User: The target is a bacterial transcriptional regulator.

Target sequence: MAEVLSALADPTRRRILDALAAHGEATATVLATELPVSRQAIVKHLGVLDQAGLVAGHRAGREARYRVIPERLGITARWMDRLAADWDTRLSVIKQLAEDPAADTPPAESRASEQPKAP

Starting nanobody, numbered sequentially along the chain: QVQLQESGGGLVQPGGSLRLSCAASGFIGFFPIMSWVRQAPGEGREWVSVISFFGSLTYYVDSVKGRFTIARDNVKNTLYLLMDSLKSDDTAVYYCAKTRTFRADGDADYWGQGTQVTVSS

Modelled complex:
């Protein structure tokens, strides 16, 4: 659980996950054409996501192709929903418990009822 | 049991604005990609806009770029379409959909029942 929440705290890793879901499957090279980070950085991020069980790579040709593993995210989502219900709080509070106590993004991905929710 | 329910449609003058909402209930999948699709009378479906789960990727059909904004609130499980500078050509039934891929012409796993938008003077 902590590994998954830690892996999701990074905005670049969230963008990688969005891109993988959009493609179905992609290589680090393809992701580098779409994200403002080097291919080498993307490989490192994919390693973190893979270790958290959020993506899987398999060889198809010259490079590994990666896809999102939806089952692990489903388990994490159910855990976050239970915590939110127990505390009558939003998922952003749970995300802050992981390691991002001062959210850098809109509360839907972080926190706060006092501030208006805005992207 | 998945349901997608659109709201916010109506009659508006050219140049006006509307905000469509789509409330999702039930489990719509992991990392759902959400779309707005419209269908004018006698025409095929047109994929208006698509948004990724974390919102880092968006797509708009050329005819609405700069006028429409897609957004989502994952805490409320709600998808939005902000429509500004509406034209008569925007008249259609607008559907919320959960789609399998980010492609604007992909198939959808779930569809709402639609909300009518009419732009007329």
């Amino acid at each position: 659980m902590a590994e998954v929440l830690s892996a999701l705290a990074d905005p670049t890793r969230r963008r990688i996950l969005d891109a993988l879901a959009a493609h179905g499957e992609a290589t680090a090279t393809v992701l580098a054409t779409e994200l403002p980070v080097s291919r080498q950085a993307i490989v490192k991020h994919l390693g973190v996501l893979d270790q958290a069980g959020l993506v899987a790579g398999h060889r198809a040709g010259r490079e590994a192709r990666y896809r999102v593993i939806p089952e692990r995210l489903g388990i994490t989502a159910r855990w976050m929903d239970r915590l939110a219900a127990d505390w009558d709080t939003r998922l952003s509070v749970i995300k802050q418990l992981a390691e991002d106590p001062a959210a850098d993004t809109p509360p839907a991905e972080s926190r706060a009822s006092e501030q208006p929710k805005a992207p | 049991q998945v349901q997608l329910q659109e709201s916010g449609g109506g009659l508006v003058q050219p140049g006006g604005s509307l905000r469509l909402s789509c409330a999702a209930s039930g489990f719509i999948g992991f990392f759902p990609i959400m779309s707005w699709v419209r269908q004018a009378p006698g025409e095929g479906r047109e994929w208006v806009s698509v948004i990724s789960f974390f919102g880092s990727l968006t797509y708009y059909v050329d005819s609405v770029k700069g006028r429409f904004t897609i957004a989502r609130d994952n805490v409320k499980n709600t998808l939005y379409l902000l429509m500004d500078s509406l034209k008569s050509d925007d008249t259609a039934v607008y559907y919320c959909a959960k789609t399998r891929t980010f492609r604007a012409d992909g198939d959808a796993d779930y569809w709402g029942q639609g909300t009518q938008v009419t732009v007329s003077s």

Model: All structures and outcomes here are computed predictions, not experimental measurements.

User: Round 1 makes Phe53Asn and Leu57Lys in the binder's CDR2. Which bin does that go in: stronger binder, weaker binder or no change?

Model: Weaker binder, by a large predicted margin. Originally, the backbone of Phe53 hydrogen-bonds to target Asp18, and Leu57 rests against the same residue. The variant has no reliable pose, so contacts cannot explain the loss. The starting design remains the current lead.

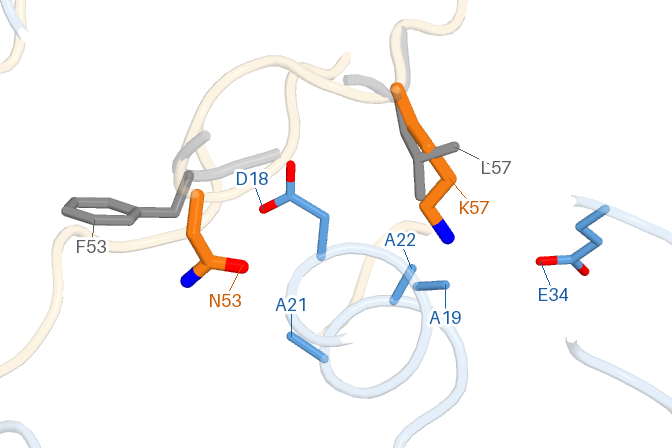
Phe53Asn and Leu57Lys laid onto the earlier pose, with old side chains gray, new ones orange and target residues, including Asp18 and Ala22, blue. These views use one predicted model apiece and draw its polar contacts as dashes; some don't hold up in repeat predictions, and the text doesn't count them.

User: Would ordering Phe31Met with Ser56Gln give me a better binder than I have now?

Model: No, a worse binder is predicted. Phe31 in CDR1 sits on a hydrophobic patch formed by target Leu17, Val68 and Leu73. Ser56 in CDR2 touches target Arg15 and hydrogen-bonds to target Asp18 through both backbone and side chain. Glutamine may be too long for that arrangement, but the variant cannot be placed with confidence.

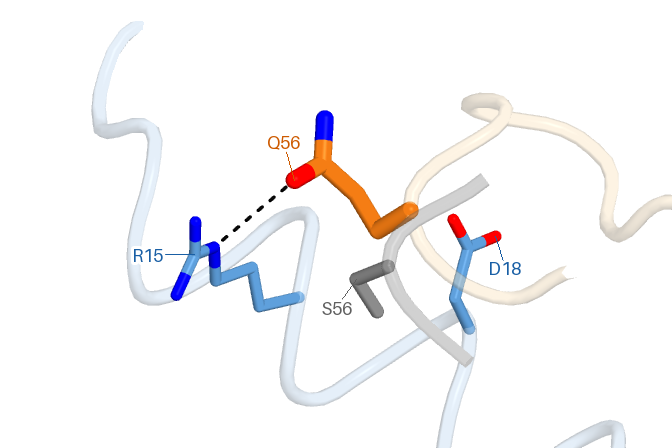
Ser56Gln beside target Arg15 and Asp18.

User: Might a variant with Phe31Lys, Ser52Arg and Phe53Arg be expected to bind more poorly?

Model: Yes, much poorer binding is expected. Ser52 in CDR2 supplies another hydrogen bond to target Asp18. Arginine can pair with aspartate, but may not fit where a small serine sat, and lysine brings a charge to the position facing the hydrophobic patch. These are inferences, since no dependable pose emerges.

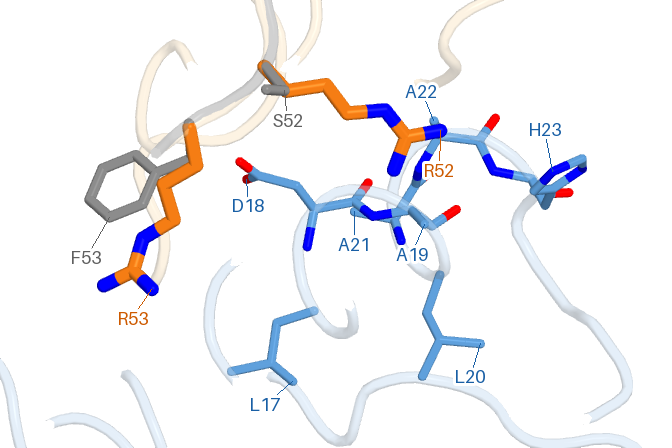
Ser52Arg and Phe53Arg laid onto the earlier pose, along target Leu17 through His23.

User: Following Ser56Thr and Thr99Gly, how does the binder compare with the current lead?

Model: It is predicted to bind better, and both changes carry forward. Thr56 keeps serine's hydrogen bonds to target Asp18 and its contact with target Arg15, while adding a methyl group that may steady the loop. Position 99 in CDR3 has no lasting target contact before or after. The pose shifts, bringing binder Phe31 against target Ala21. Either change could be responsible.

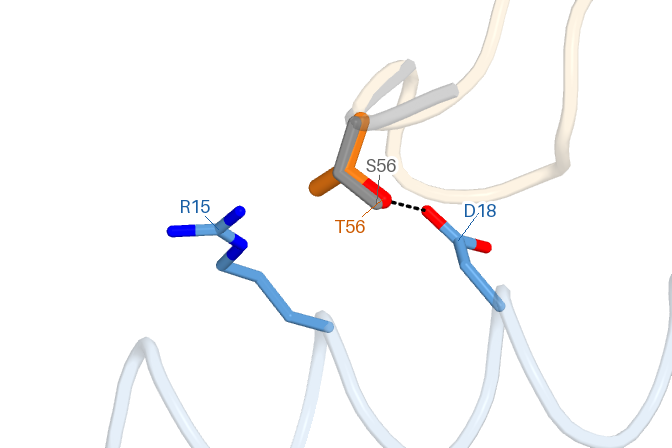
Ser56Thr beside target Arg15 and Asp18.

User: I only have budget for variants that improve binding. Does Ser52Ala with Phe54Tyr qualify?

Model: It doesn't; predicted binding goes down. Ala52 still touches target Asp18 but has no hydroxyl to bond with it. Tyr54 in CDR2 keeps phenylalanine's contacts with target Arg14, Leu17 and Asp18, and adds Leu8 and Leu73. As the pose shifts, other contacts form, but binder Phe31 leaves target Ala21 and Leu73. The added packing may not make up for these losses.

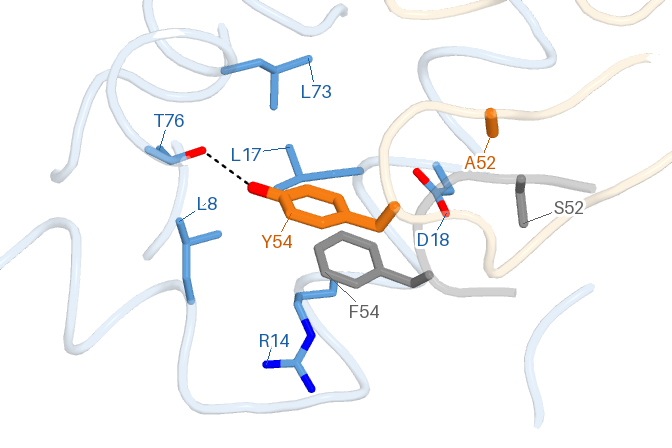
Phe54Tyr and Ser52Ala with target Leu8, Arg14, Leu17, Asp18 and Leu73.

User: I'm thinking about Phe53Tyr, Phe54Arg and Phe102Tyr for round 6. Worth it?

Model: Probably not; binding is predicted to fall sharply. In the current lead, the backbones of Phe53 and Phe54 bond to target Asp18, and Phe102 in CDR3 lies against target Ala22. The variant's placement is uncertain, but Arg54 would put a positive charge beside target Arg14 and Leu17, plausibly a poor substitute for a nonpolar ring.

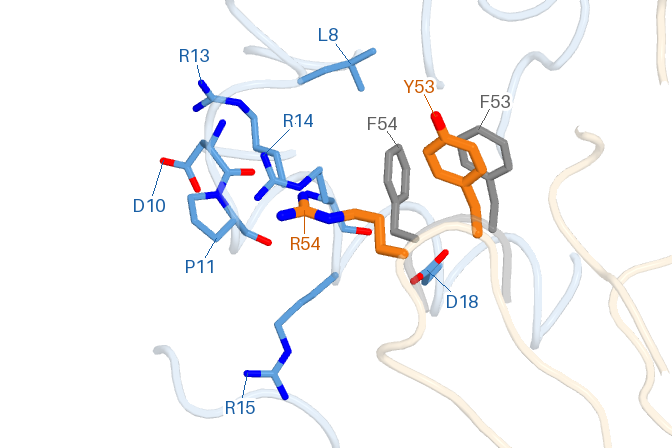
Phe54Arg and Phe53Tyr laid onto the earlier pose, near target Leu8, Arg14, Arg15 and Asp18.

User: How would you sort Phe27Asp, Phe54Gln and Thr56Glu together: stronger, weaker or unchanged?

Model: Far weaker, according to the prediction. Phe27 in CDR1 has no steady contact to lose. Gln54 gives up the ring lying on target Leu17, while Glu56 replaces a hydroxyl bonded to target Asp18 with a like charge. Repulsion is a reasonable guess, though there is no trustworthy pose to check it against.

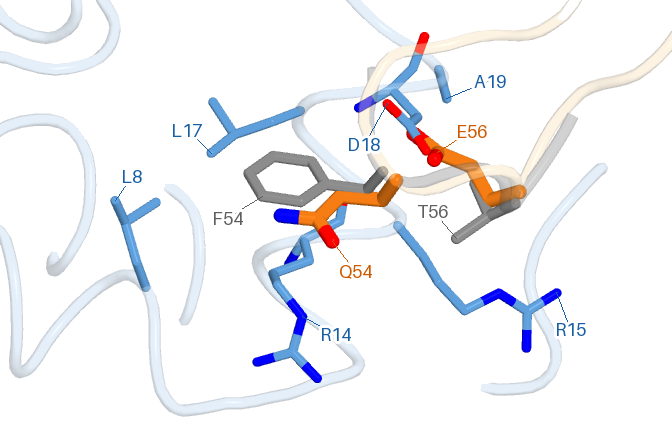
Phe54Gln and Thr56Glu laid onto the earlier pose, near target Arg14, Arg15, Leu17 and Asp18.

User: Would I get a better binder by ordering Phe30Leu, Phe31Pro and Ser52Thr?

Model: Yes, a far better one is predicted, and all three changes join the current lead. The binder adopts a different pose. In CDR1, Phe30 lay against target Pro70, Glu71 and Gly74, whereas Leu30 meets Gly74 and Ala77, farther along that helix. Pro31 gives up phenylalanine's contacts with target Leu17, Ala21 and Leu73, so that ring is dispensable here. Thr52 preserves the hydrogen bond to target Asp18. Proline may reshape CDR1 favorably, but no single change can take the credit.

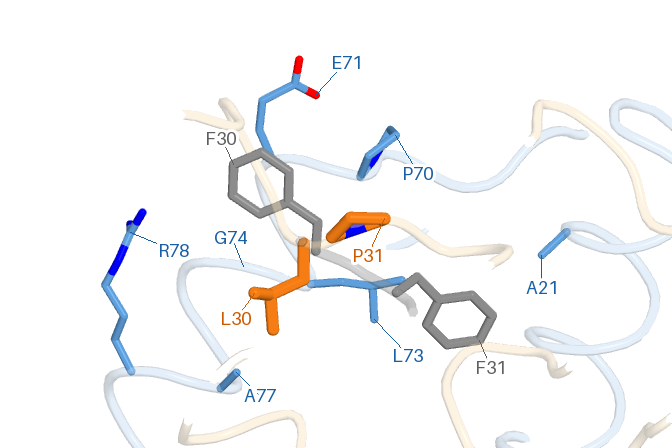
Phe30Leu and Phe31Pro with target Ala21, Pro70, Leu73, Gly74 and Ala77.

User: Should I expect poorer binding from Thr52Lys with Leu57Met?

Model: Yes, far poorer binding is expected. Both original residues touch target Asp18, and Thr52 hydrogen-bonds to it. The variant has no convincing pose. As with arginine earlier, the result suggests that a long, positive side chain at 52 cannot stand in for a short hydroxyl, although Met57 may contribute.

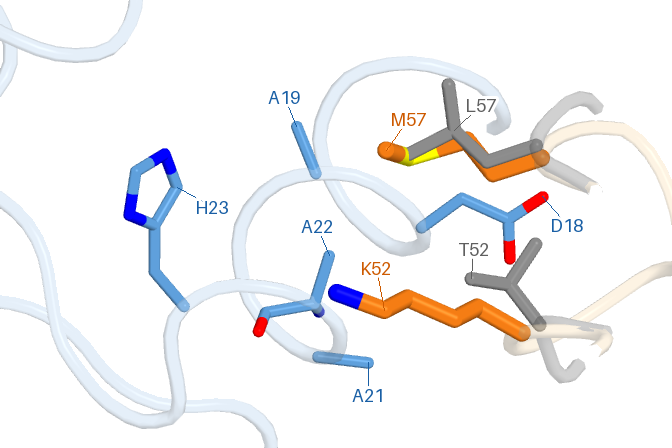
Leu57Met and Thr52Lys laid onto the earlier pose, near target Asp18, Ala19 and Ala22.

User: Round 10 brings Ile28Lys and Arg103Thr. How does that compare with the current lead?

Model: It is predicted to bind worse. Ile28 in CDR1 leans on target Glu71, and although lysine could in principle form a salt bridge there, Lys28 makes no stable contact. Position 103 in CDR3 has no steady contact either way. The pose shifts and binder Phe54 loses target Leu8, so lost packing may be the cost.

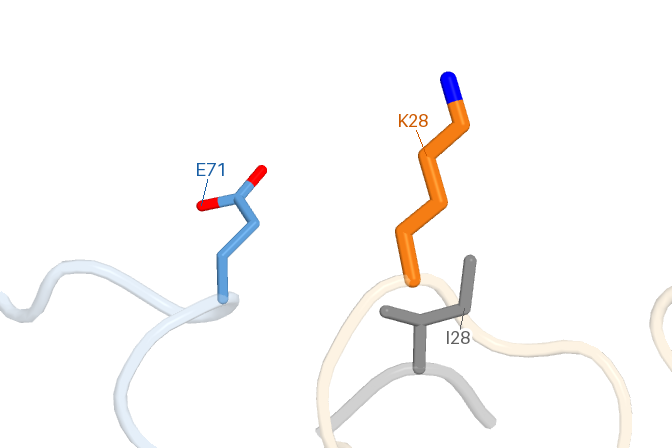
Ile28Lys with target Glu71.

User: Does Phe54Tyr with Thr101Glu earn a place in a budget reserved for improvements?

Model: It doesn't; computed binding drops steeply. Phe54 now nestles among target Leu8, Arg14, Leu17, Asp18 and Leu73, while Thr101 in CDR3 touches target His23. The new contacts cannot be reliably modelled. Tyr54 again appears in a losing variant, hinting that its hydroxyl suits this leucine-rich site poorly, but it has a companion change each time.

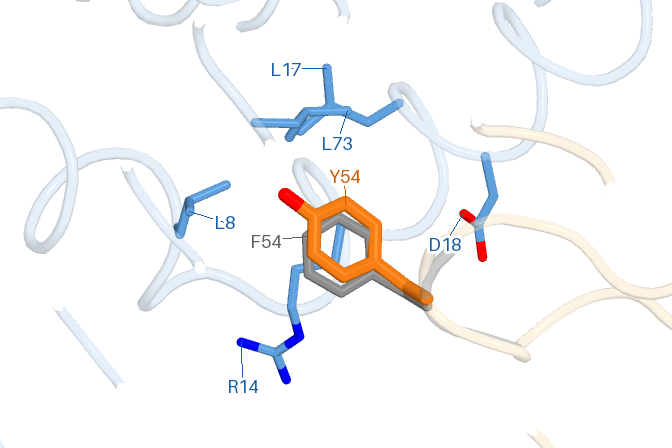
Phe54Tyr laid onto the earlier pose, among target Leu8, Arg14, Leu17, Asp18 and Leu73.

User: What about Gly29Gln and Arg100Val? Worth trying?

Model: Probably not; a fall in binding is predicted. Gly29 in CDR1 only grazes target Pro70, Glu71 and Gly74, and Gln29 settles against Gly74 in a different pose. In CDR3, Val100 loses arginine's faint contact with target Ala21 and Gly24. These contacts do not clearly explain the decline.

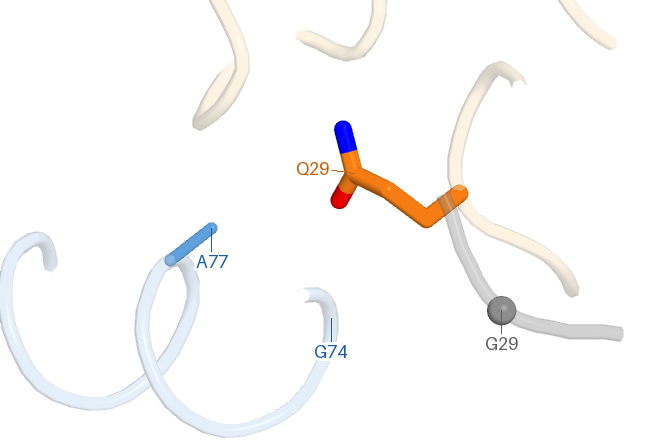
Gly29Gln near target Gly74 and Ala77, with the old binder laid onto the new pose.

User: Stronger, weaker or no change: where does Ile28Met with Gly55Ile belong?

Model: Much weaker, in the prediction. Met28 still touches target Glu71, and Ile55 in CDR2 keeps the backbone hydrogen bond to target Asp18. The pose shifts and binder Leu30 loses target Gly74, which seems little for so large a drop. Glycine allows backbone angles that isoleucine resists, so strain in the loop is one possibility.

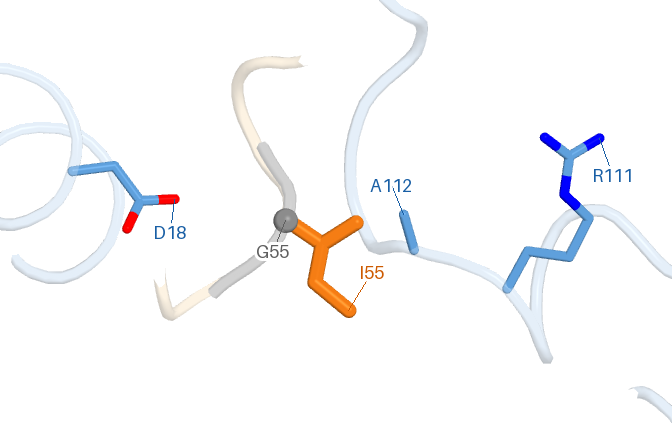
Gly55Ile near target Asp18, Arg111 and Ala112, with the old binder laid onto the new pose.

User: Would ordering Phe53Leu, Phe54Gly and Phe102Tyr improve on what I have?

Model: No, a much worse binder is predicted. In the current lead, Phe53 touches target Leu73, and Phe102 both rests on target Ala22 and shares a backbone hydrogen bond with it. No reliable pose is available for the variant. Gly54 would vacate the site between target Leu8, Arg14 and Leu17, a likely cost, though the other changes cannot be judged separately.

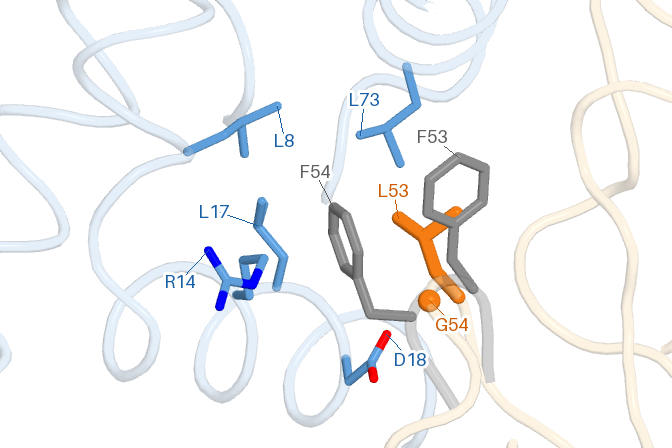
Phe53Leu and Phe54Gly laid onto the earlier pose, near target Leu8, Arg14, Leu17, Asp18 and Leu73.

User: Might Phe53Tyr with Phe54Met bind the target more poorly?

Model: Yes, much poorer binding is expected. The pose is different, yet both backbone bonds to target Asp18 survive and Tyr53 still meets target Leu73. Met54 retains the ring's partners except for target Leu73. A flexible chain may fill this site less well than a flat ring, but the contacts alone hardly account for the size of the loss.

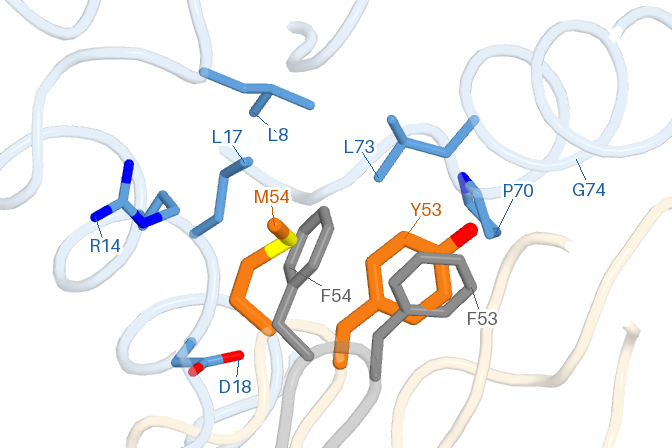
Phe54Met and Phe53Tyr with target Leu8, Arg14, Leu17, Asp18 and Leu73.

User: After Gly29Ile, Leu57Gly and Phe102Gln in round 16, how does the binder compare with the current lead?

Model: Its modelled binding is far worse. In a different pose, Ile29 gains firmer contact with target Gly74, but Gly57 only brushes target Asp18, where leucine packed against it. Gln102 loses both the packing and the backbone hydrogen bond at target Ala22. Those losses plausibly outweigh the gain.

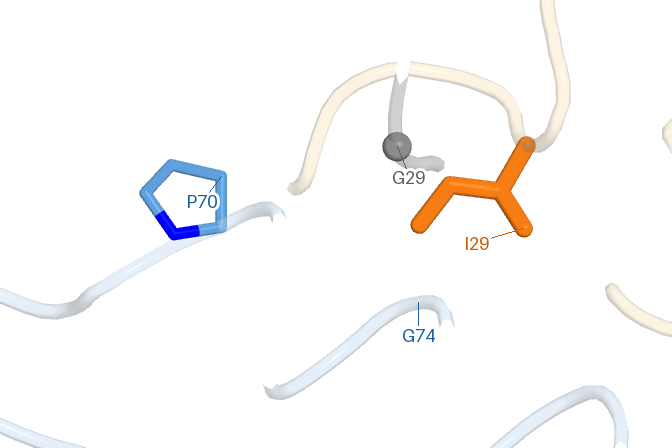
Gly29Ile near target Pro70 and Gly74, with the old binder laid onto the new pose.

User: If I pay only for better binding, do Thr52Val, Phe54Lys and Thr56Tyr qualify?

Model: They don't; predicted binding goes far down. With the pose unresolved, the old contacts are the only guide. Valine has threonine's shape but cannot offer its hydroxyl to target Asp18, and Tyr56 carries its hydroxyl much farther out than threonine does. Lys54 would also bring a positive charge near target Arg14.

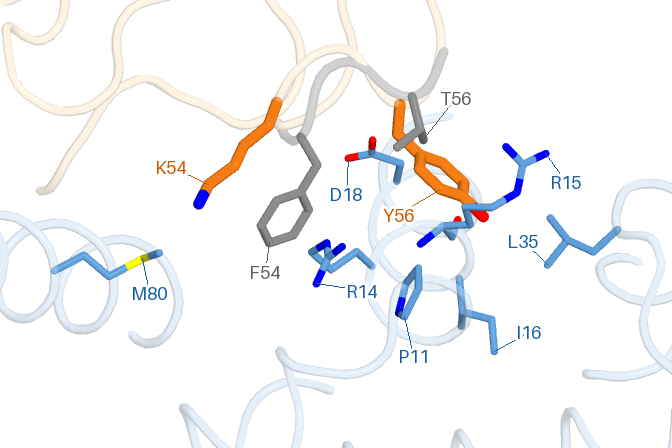
Thr56Tyr and Phe54Lys laid onto the earlier pose, near target Arg14, Arg15 and Asp18.

User: I'm considering Pro32Leu with Phe53Leu. Worth it?

Model: Probably, yes. A gain in binding is predicted, and both changes are kept. Pro32 in CDR1 scarcely reaches target Ala21, whereas Leu32 fits against target Ala21, Val68 and Pro70. Leu53 loses contact with target Leu73 but keeps its backbone bond to target Asp18.

As the pose shifts, binder Leu30 trades target Gly74 for Leu73 and forms a backbone hydrogen bond with target Pro70, while the binder's framework Val75 meets target Met80. Fuller hydrophobic packing by CDR1 may explain the gain, though neither change is isolated. Leu53 also appears in the losing variant with Gly54 and Tyr102, which shows why a combination's result need not apply to each member.

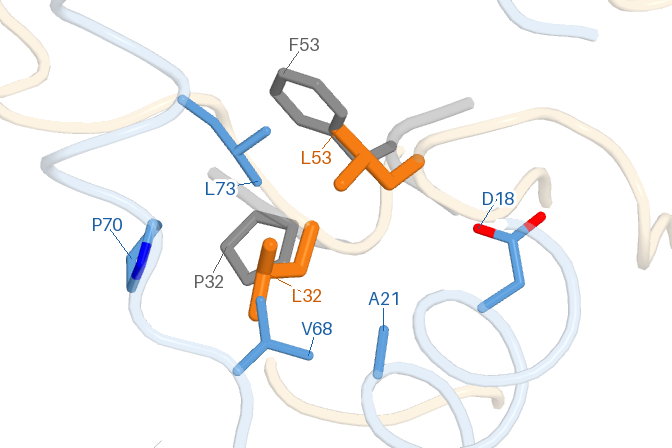
Phe53Leu and Pro32Leu with target Asp18, Ala21, Val68, Pro70 and Leu73.

User: Which design comes out best overall?

Model: The one carrying Phe30Leu, Phe31Pro, Pro32Leu, Ser52Thr, Phe53Leu, Ser56Thr and Thr99Gly. It is predicted to bind far better than the start, and its interface is modelled with confidence.

Its sequence is: QVQLQESGGGLVQPGGSLRLSCAASGFIGLPLIMSWVRQAPGEGREWVSVITLFGTLTYYVDSVKGRFTIARDNVKNTLYLLMDSLKSDDTAVYYCAKGRTFRADGDADYWGQGTQVTVSS

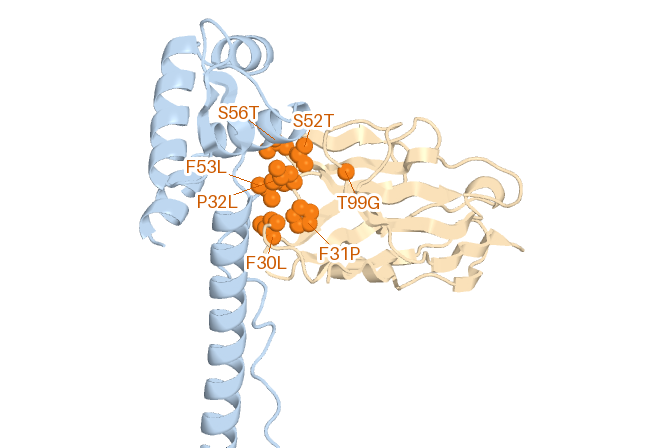
The whole final complex, with the target pale blue, the binder pale orange and side chains that differ from the start as orange spheres.

User: What does this target want from a binder?

Model: The predictions favor a CDR2 that surrounds target Asp18 with hydrogen bonds, from small hydroxyl side chains at binder positions 52 and 56, both threonine in the best design, and from the backbone of 53 through 56. They favor phenylalanine at 54, against target Leu8, Arg14 and Leu17, and glycine at 55, while 53 accepts leucine.

Around that center, they favor nonpolar side chains: binder Leu30 on target Leu73 and Ala77, binder Leu32 on target Ala21, Val68 and Pro70, and binder Phe102 on target Ala22. The binder's Ile28, Ile33 and Val75 extend the packing.

They argue against long or hydroxyl-free side chains at 52 and 56, replacing Phe54 or Phe102, enlarging the glycines at 29 and 55, and adding charge at the interface, even opposite an acidic target residue. Because every round combines changes, these are predicted trends across variants rather than isolated effects.